The surface covered by this nanobody lay mainly on strands of its target, a bacterial TdeIII family type II restriction endonuclease, and extended into nearby loops and a small part of a helix. It presented a mixture of charged and aromatic side chains.

Target sequence: MNAEYRGLIANEFRNCVQGTIDRITRNEQTYRPFHTALLSEDVIFWSAFERSFSTSFGQRVIEELARLVALANGADDAAKQRETYIKIDEAVNNAIHNHIQELRDNVCQERDWDTTVQKISAIPNTGKTRTIRVISDLWWHKNGQDNFISLKTVKPNIDQTAVAKEDCLHLAFGVKNCNVYFGLPYNPFGEKRELYNFHPPMGIFDFRHDPVVLIGRDMWDTIGGVGCYDELLEIASQVGKETRESIRGLR

Starting nanobody sequence: QLQLVESGGGLVQPGGSLRLSCEASGFEFPVDLMYWYRQAPGKQRELVAFIGYYGGTKYADSVKGRFTISRDNAKNTVYLQMNSLRPEDTAIYYCVTRETWTGRSEEYWGKGTPVTVSS

Structure prediction before any mutation:
Amino acid sequence: MNAEYRGLIANEFRNCVQGTIDRITRNEQTYRPFHTALLSEDVIFWSAFERSFSTSFGQRVIEELARLVALANGADDAAKQRETYIKIDEAVNNAIHNHIQELRDNVCQERDWDTTVQKISAIPNTGKTRTIRVISDLWWHKNGQDNFISLKTVKPNIDQTAVAKEDCLHLAFGVKNCNVYFGLPYNPFGEKRELYNFHPPMGIFDFRHDPVVLIGRDMWDTIGGVGCYDELLEIASQVGKETRESIRGLR
Amino acid sequence: QLQLVESGGGLVQPGGSLRLSCEASGFEFPVDLMYWYRQAPGKQRELVAFIGYYGGTKYADSVKGRFTISRDNAKNTVYLQMNSLRPEDTAIYYCVTRETWTGRSEEYWGKGTPVTVSS
């Protein structure tokens, strides 16, 4: 990506770390008498620092980084928390809802995305429709296509995952010629997709084979183009040279 | 009635400036993807500039640095500021929207506003 976008991304990383430093130095702490009694102050301090960083990074920073890399990769436009108003046949909507409930109840063995889409596509329409509002964590428009992604923390619970799949199915049937994705910003079990081993979301999507499930490199390179993930890690490493000095000075 | 109305075209000398406006009315949702196209006599239509609802912009190479697209979402209006105009900028300029809020991906065209650049 060009120097302007690299600079914007570096600033997002820098601001995330500085924001964490600022929050931890305000000396705002939850009273935790058992932790204080059993653990060292250094353990408590650095644990609090890491949690504060991870909350900010996983919520706000990931969405903004994804928006920036979409634009850097030539998206015409991109937006976080984007509303889409689809019109969907009521039989199709009922089939989507029932499928998600069956997955949540562990009574459906078929979670494969392509098979699910084919089955729902075969349902005769009633001709009666309803409008559904879908909010996507990120939308971007590129090459005449709308692209939608649900951006989650790397260990989403079953409810978060079920809502995300329902949104993906609604968009897939309600938006002409679009791409839908379920994205995790990194794989906490290692870089290979097959290593992912947090089970709740795996009951909703087929994490091994579903084309809409993007983990780590696959997510960033889909949004930002081939090599985007490696470039983000490089920028983060460069920013880390400055920020590690500031962090070390805190104790 | 869905309508895109361009205005601000006219005759101008080389090196001059014009500001085109495109006002949208009758749309159920705010217009989102907005384009300026132009068509010179005997030529195919070409994209001049683009602006997204959220502020992303793109320009044809032939107009970069001379033209600026902007929008006022409160007025549902898009502008094209054209500076340092050249005779090859002579064309009918069309405002176009592509709707992405409902997933139908429909394209709506204005009637166009003529721009003539000559001495």

No experimental measurements stand behind this account: both the structures and the binding outcomes are predictions. Residues were numbered sequentially along each chain, not by an antibody scheme. Each step made two swaps in the binder and was compared with the best design so far, initially the starting sequence.

## Step 1: Positions 29 and 56

With Phe29 to Tyr in CDR1 and Gly56 to Lys in CDR2, predicted binding stayed about flat. The swaps added a hydroxyl group and a long, positively charged side chain. Neither the start nor the variant could be placed reliably on the target, so there were no contacts to compare. The starting design was retained.

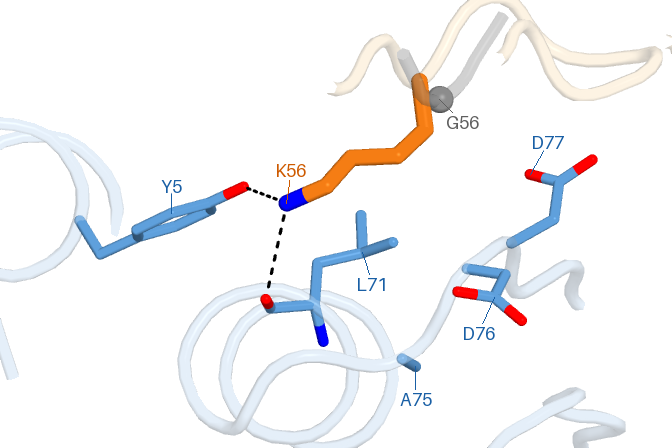
Binder Gly56 to Lys is shown with target Tyr5, Leu71, Ala75, Asp76 and Asp77, with the old residue in gray, the new in orange and the target in blue. The close-ups each come from a single predicted structure, whose polar contacts are dashed; the text follows the consensus of the predictions, so the two can differ.

## Step 2: Positions 29 and 103

Phe29 to Ser, paired with Gly103 to Ala in CDR3, came out behind the start in the predictions. One swap removed an aromatic ring and the other restricted a flexible backbone position. Both binding geometries were uncertain, leaving the decline unexplained, and neither swap was kept.

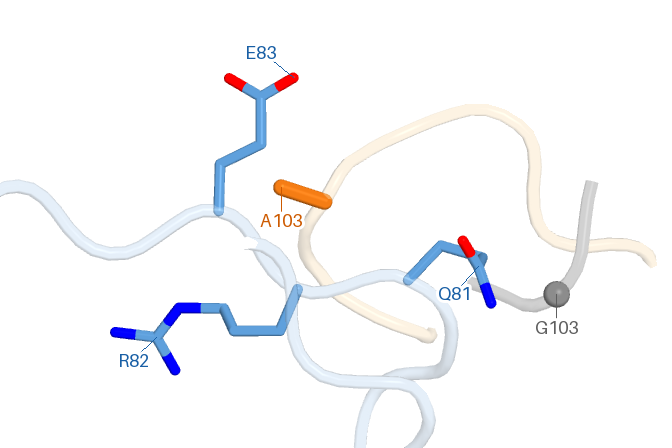
Binder Gly103 to Ala is shown with target Gln81, Arg82 and Glu83, with the old binder laid onto the new pose.

## Step 3: Positions 57 and 98

Thr57 to Ile in CDR2 and Arg98 to Lys in CDR3 were together predicted to be strongly affinity-enhancing. The binder now took up a well-defined position, in which its Ile57 grazed target Asp76 and its Lys98 lightly contacted target His141 and Gly144. Lysine may have fitted there more easily than arginine, with its broad guanidinium group, but such light contacts did not explain so large a gain or show which swap mattered. Both were carried forward.

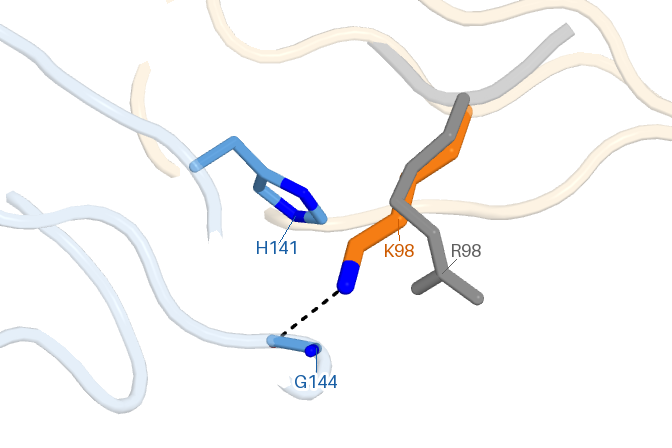
Binder Arg98 to Lys is shown with target His141 and Gly144.

## Step 4: Positions 33 and 57

When Leu33 to Ala in CDR1 and Ile57 to Trp were applied, computed binding fell sharply. Binder Leu33 had rested against target His141, while Ile57 had only brushed target Asp76. The variant had no dependable placement. Alanine was perhaps too short to reach the histidine ring, although the bulk of tryptophan could also have interfered. Both swaps were discarded.

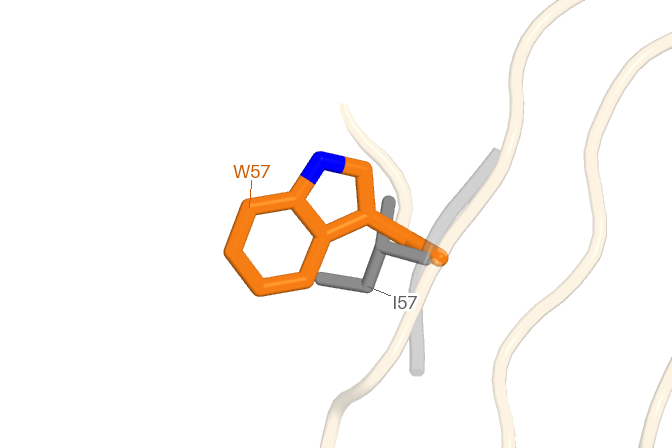
Binder Ile57 to Trp is shown on the earlier design's pose, with no target residue close enough to draw.

## Step 5: Positions 32 and 105

Asp32 to Asn in CDR1 with Ser105 to Pro in CDR3 was predicted to fall far behind the best design so far. Binder Asp32 had formed a salt bridge with target Arg82, and Ser105 had just reached target Lys176. Asparagine preserved the approximate shape but removed the charge, while proline constrained the loop. Either could explain why the variant lacked a clear binding geometry, and neither was retained.

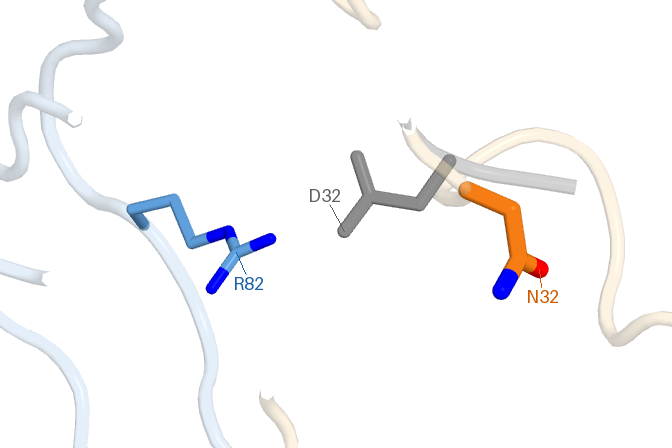
Binder Asp32 to Asn is shown with target Arg82, on the earlier design's pose.

## Step 6: Positions 50 and 54

Phe50 to Arg and Tyr54 to Trp, both in CDR2, were computed to be strongly affinity-reducing as a pair. Binder Phe50 had lain against target Asp76. Tyr54 had hydrogen-bonded through its backbone to target Asp77 and nestled among target Asp77, Ala79, Arg82 and Trp139. A larger ring may have crowded that site, or flexible arginine may have replaced the flat phenyl surface poorly. No reliable complex emerged, and the pair was dropped.

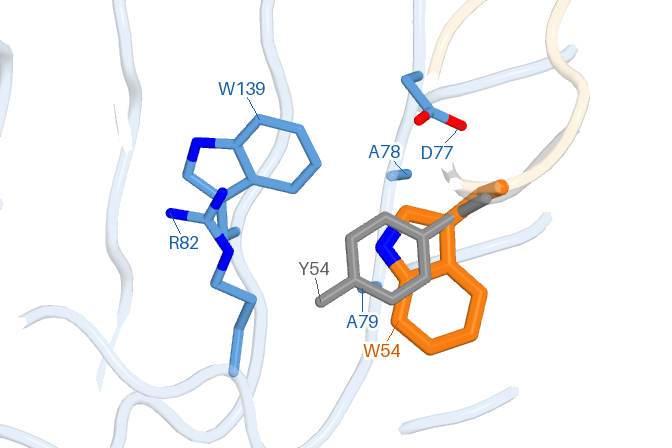
Binder Tyr54 to Trp is shown with target Asp77, Ala78, Ala79, Arg82 and Trp139, on the earlier design's pose.

## Step 7: Positions 29 and 50

With Phe29 to Leu and Phe50 to Arg, modelled binding went down steeply. The two binder rings had packed against target Tyr85 and Asp76, respectively, and without them the placement was uncertain. Arg50 had now appeared in two large losses, suggesting that a positive charge near the aspartate was no substitute for packing, though it was not tested alone. The step 3 design remained in place.

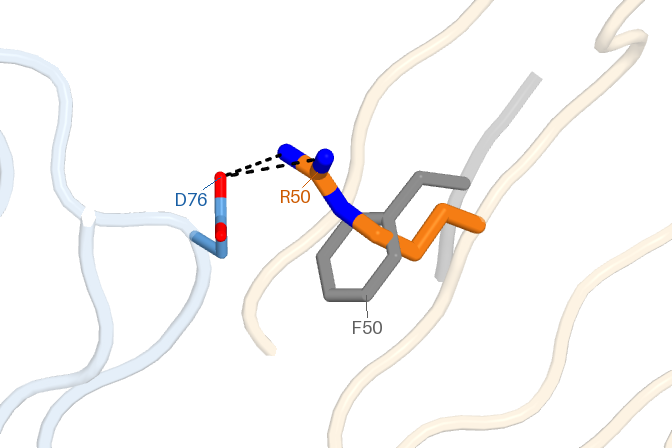
Binder Phe50 to Arg is shown with target Asp76.

## Step 8: Positions 35 and 102

Tyr35 to Trp in CDR1 with Thr102 to Asn in CDR3 came out ahead of the best design so far in the predictions. Binder Tyr35 had made no consistent contact, whereas the larger Trp35 packed against target His141. Asn102, like the threonine before it, only skimmed target Tyr85, Ile86 and Gly174.

Elsewhere, binder Lys98 gained a hydrogen bond to target His141. The binder also lost the packing of Lys58 against target Asp76, along with the Thr100 backbone hydrogen bond and Trp101 packing at target Arg82. Closer engagement of the histidine plausibly outweighed these losses, although the swaps were not separated. Both were kept.

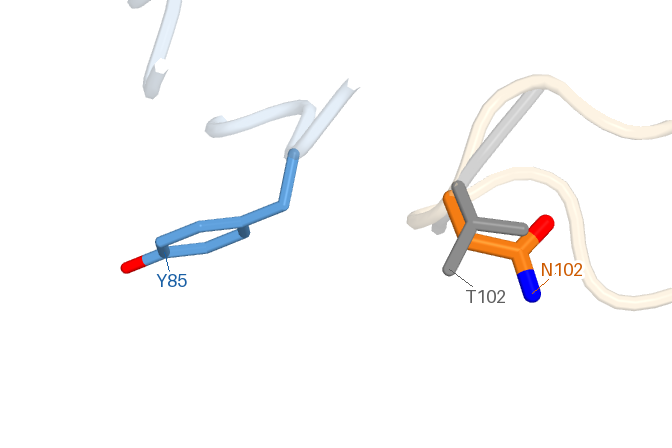
Binder Thr102 to Asn is shown with target Tyr85.

## Step 9: Positions 29 and 104

Phe29 to Val, combined with Arg104 to Lys in CDR3, was predicted to reduce affinity greatly. In the step 8 design, binder Phe29 had no persistent contact, and Arg104 sat near the like charge of target Lys87. Lysine preserved that charge, so the contacts offered little explanation for the loss of a defined complex. Valine may have altered the shape of CDR1. The swaps were not adopted.

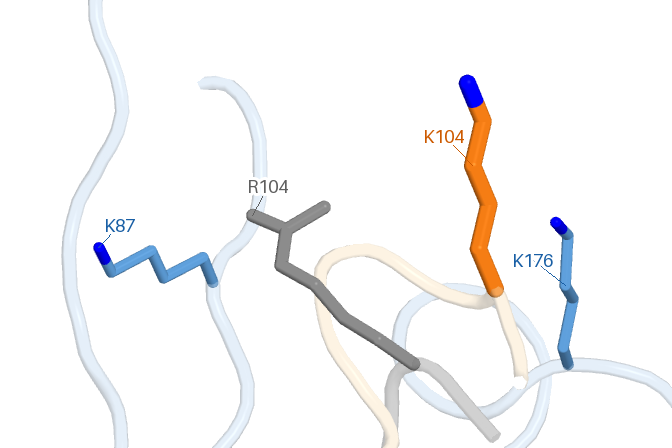
Binder Arg104 to Lys is shown with target Lys87 and Lys176, on the earlier design's pose.

## Step 10: Positions 104 and 105

When Arg104 to Asn and Ser105 to Gly were applied to CDR3, predicted binding went up. Neutral Asn104 removed the positive charge near target Lys87 and made slight contact with target Lys176. Binder Ser105 had packed against that same Lys176, whereas Gly105 had no regular partner. Relief of charge repulsion was a plausible cause, with added backbone freedom another. Both swaps joined the best design so far.

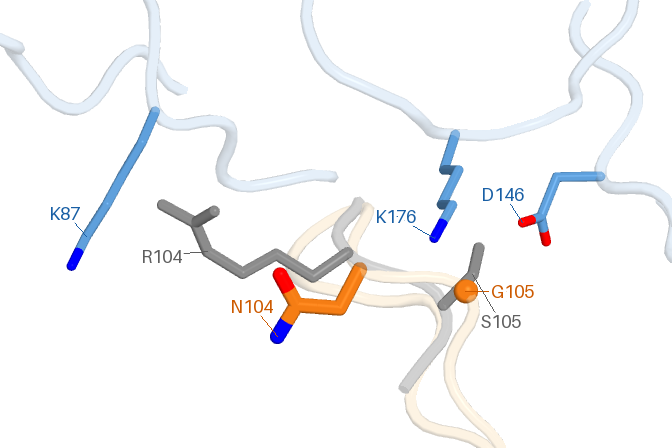
Binder Arg104 to Asn and Ser105 to Gly are shown with target Lys87, Asp146 and Lys176.

## Step 11: Positions 56 and 103

Gly56 to Tyr with Gly103 to Trp was computed to trail the step 10 design by a wide margin. The backbone of binder Gly56 had hydrogen-bonded to target Asp77, and that of Gly103 to the backbone of target Lys176. Glycine permits close approach and unusual backbone angles, either of which large rings may have prevented. The variant could not be positioned with confidence and was set aside.

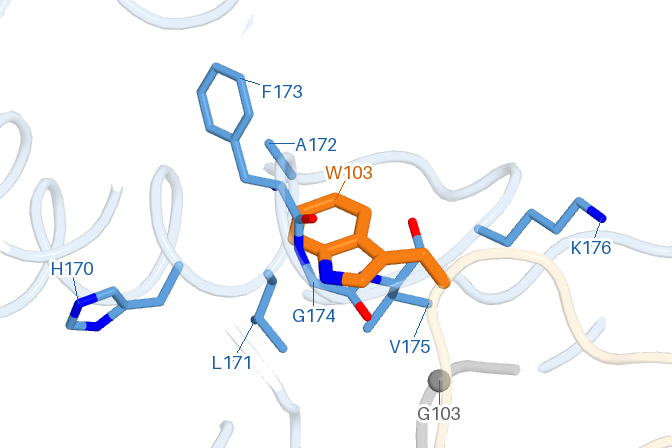
Binder Gly103 to Trp is shown with target His170 through Lys176, on the earlier design's pose.

## Step 12: Positions 54 and 104

Tyr54 to Thr with Asn104 to Tyr was modelled as strongly affinity-reducing, and its binding geometry was unresolved. Threonine probably could not cover the surface that binder Tyr54 had occupied across target Asp77, Ala79, Arg82 and Trp139. Tyrosine at 104 also added bulk where asparagine had only grazed target Lys176. Neither swap was carried forward.

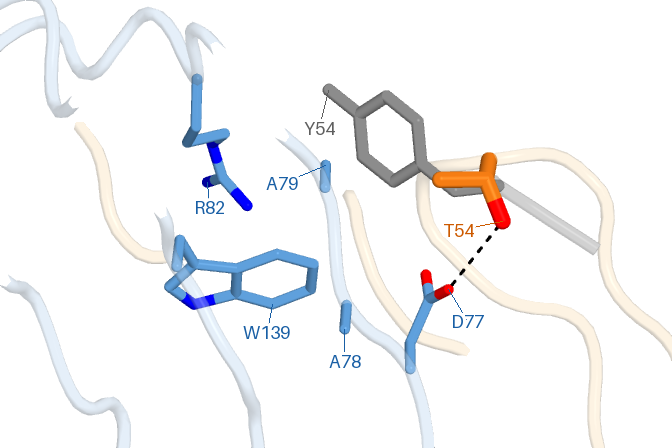
Binder Tyr54 to Thr is shown with target Asp77, Ala78, Ala79, Arg82 and Trp139.

## Step 13: Positions 98 and 100

With Lys98 to Leu and Thr100 to Trp in CDR3, expected binding dropped sharply. Binder Lys98 had hydrogen-bonded to target His141 and the backbone of target Gly144, which a leucine side chain cannot do. Binder Thr100 had hydrogen-bonded to target Arg82 and fitted against target Trp139 and Asp146, a space possibly too small for tryptophan. The variant had no trustworthy placement and was discarded.

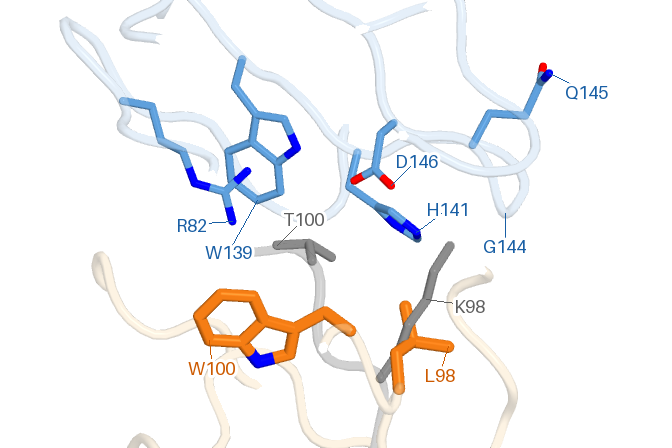
Binder Lys98 to Leu and Thr100 to Trp are shown with target Arg82, Trp139, His141 and Gly144 through Asp146, on the earlier design's pose.

## Step 14: Positions 54 and 58

Tyr54 to His and Lys58 to Tyr, both in CDR2, came out far behind the best design so far in predicted binding. Histidine offered a smaller, more polar ring to the site beside target Arg82 and Trp139. Tyrosine at 58 removed the amino group that had formed a salt bridge with target Asp76 and a hydrogen bond to the backbone of target Gly74. Either change might have left the complex poorly defined, and neither was kept.

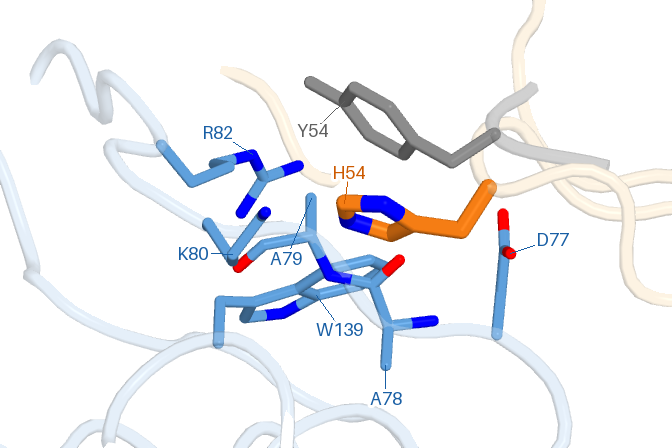
Binder Tyr54 to His is shown with target Asp77 through Lys80, Arg82 and Trp139, on the earlier design's pose.

## The resulting design

The step 10 design was the best overall, with predicted binding far above the start. It carried Tyr35 to Trp, Thr57 to Ile, Arg98 to Lys, Thr102 to Asn, Arg104 to Asn and Ser105 to Gly.

Final sequence: QLQLVESGGGLVQPGGSLRLSCEASGFEFPVDLMWWYRQAPGKQRELVAFIGYYGGIKYADSVKGRFTISRDNAKNTVYLQMNSLRPEDTAIYYCVTKETWNGNGEEYWGKGTPVTVSS

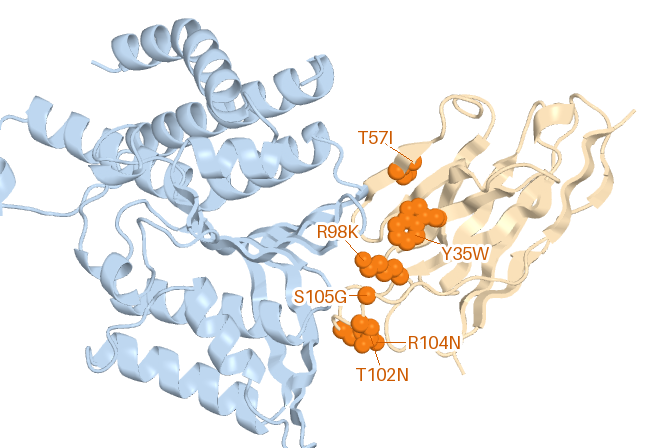
The whole final complex is shown with the target in pale blue, the binder in pale orange and side chains that differ from the start as orange spheres.

## What the predictions favored

The predictions favored nonpolar and aromatic packing by CDR1 and CDR2: binder Leu33 and Trp35 against target His141, Phe29 against target Tyr85, Phe50 against target Asp76 and Asp77, and Tyr54 beside target Arg82 and Trp139. Polar partners accompanied this packing, with binder Asp32 and Thr100 meeting target Arg82, Lys58 meeting target Asp76, and Lys98 reaching target His141 and Gly144. Backbone hydrogen bonds tied binder Tyr53, Tyr54 and Gly56 to target Asp77, Trp101 to target Tyr85, and Gly103 to target Lys176.

Because all swaps came in pairs, preferences at single positions remained inferences. Within that limit, the predictions favored a small neutral residue at binder position 104, near target Lys87. They argued against replacing the binder's Phe50 or Tyr54, shortening Leu33, removing the charges at 32, 58 or 98, and placing bulky rings at 56, 100 or 103.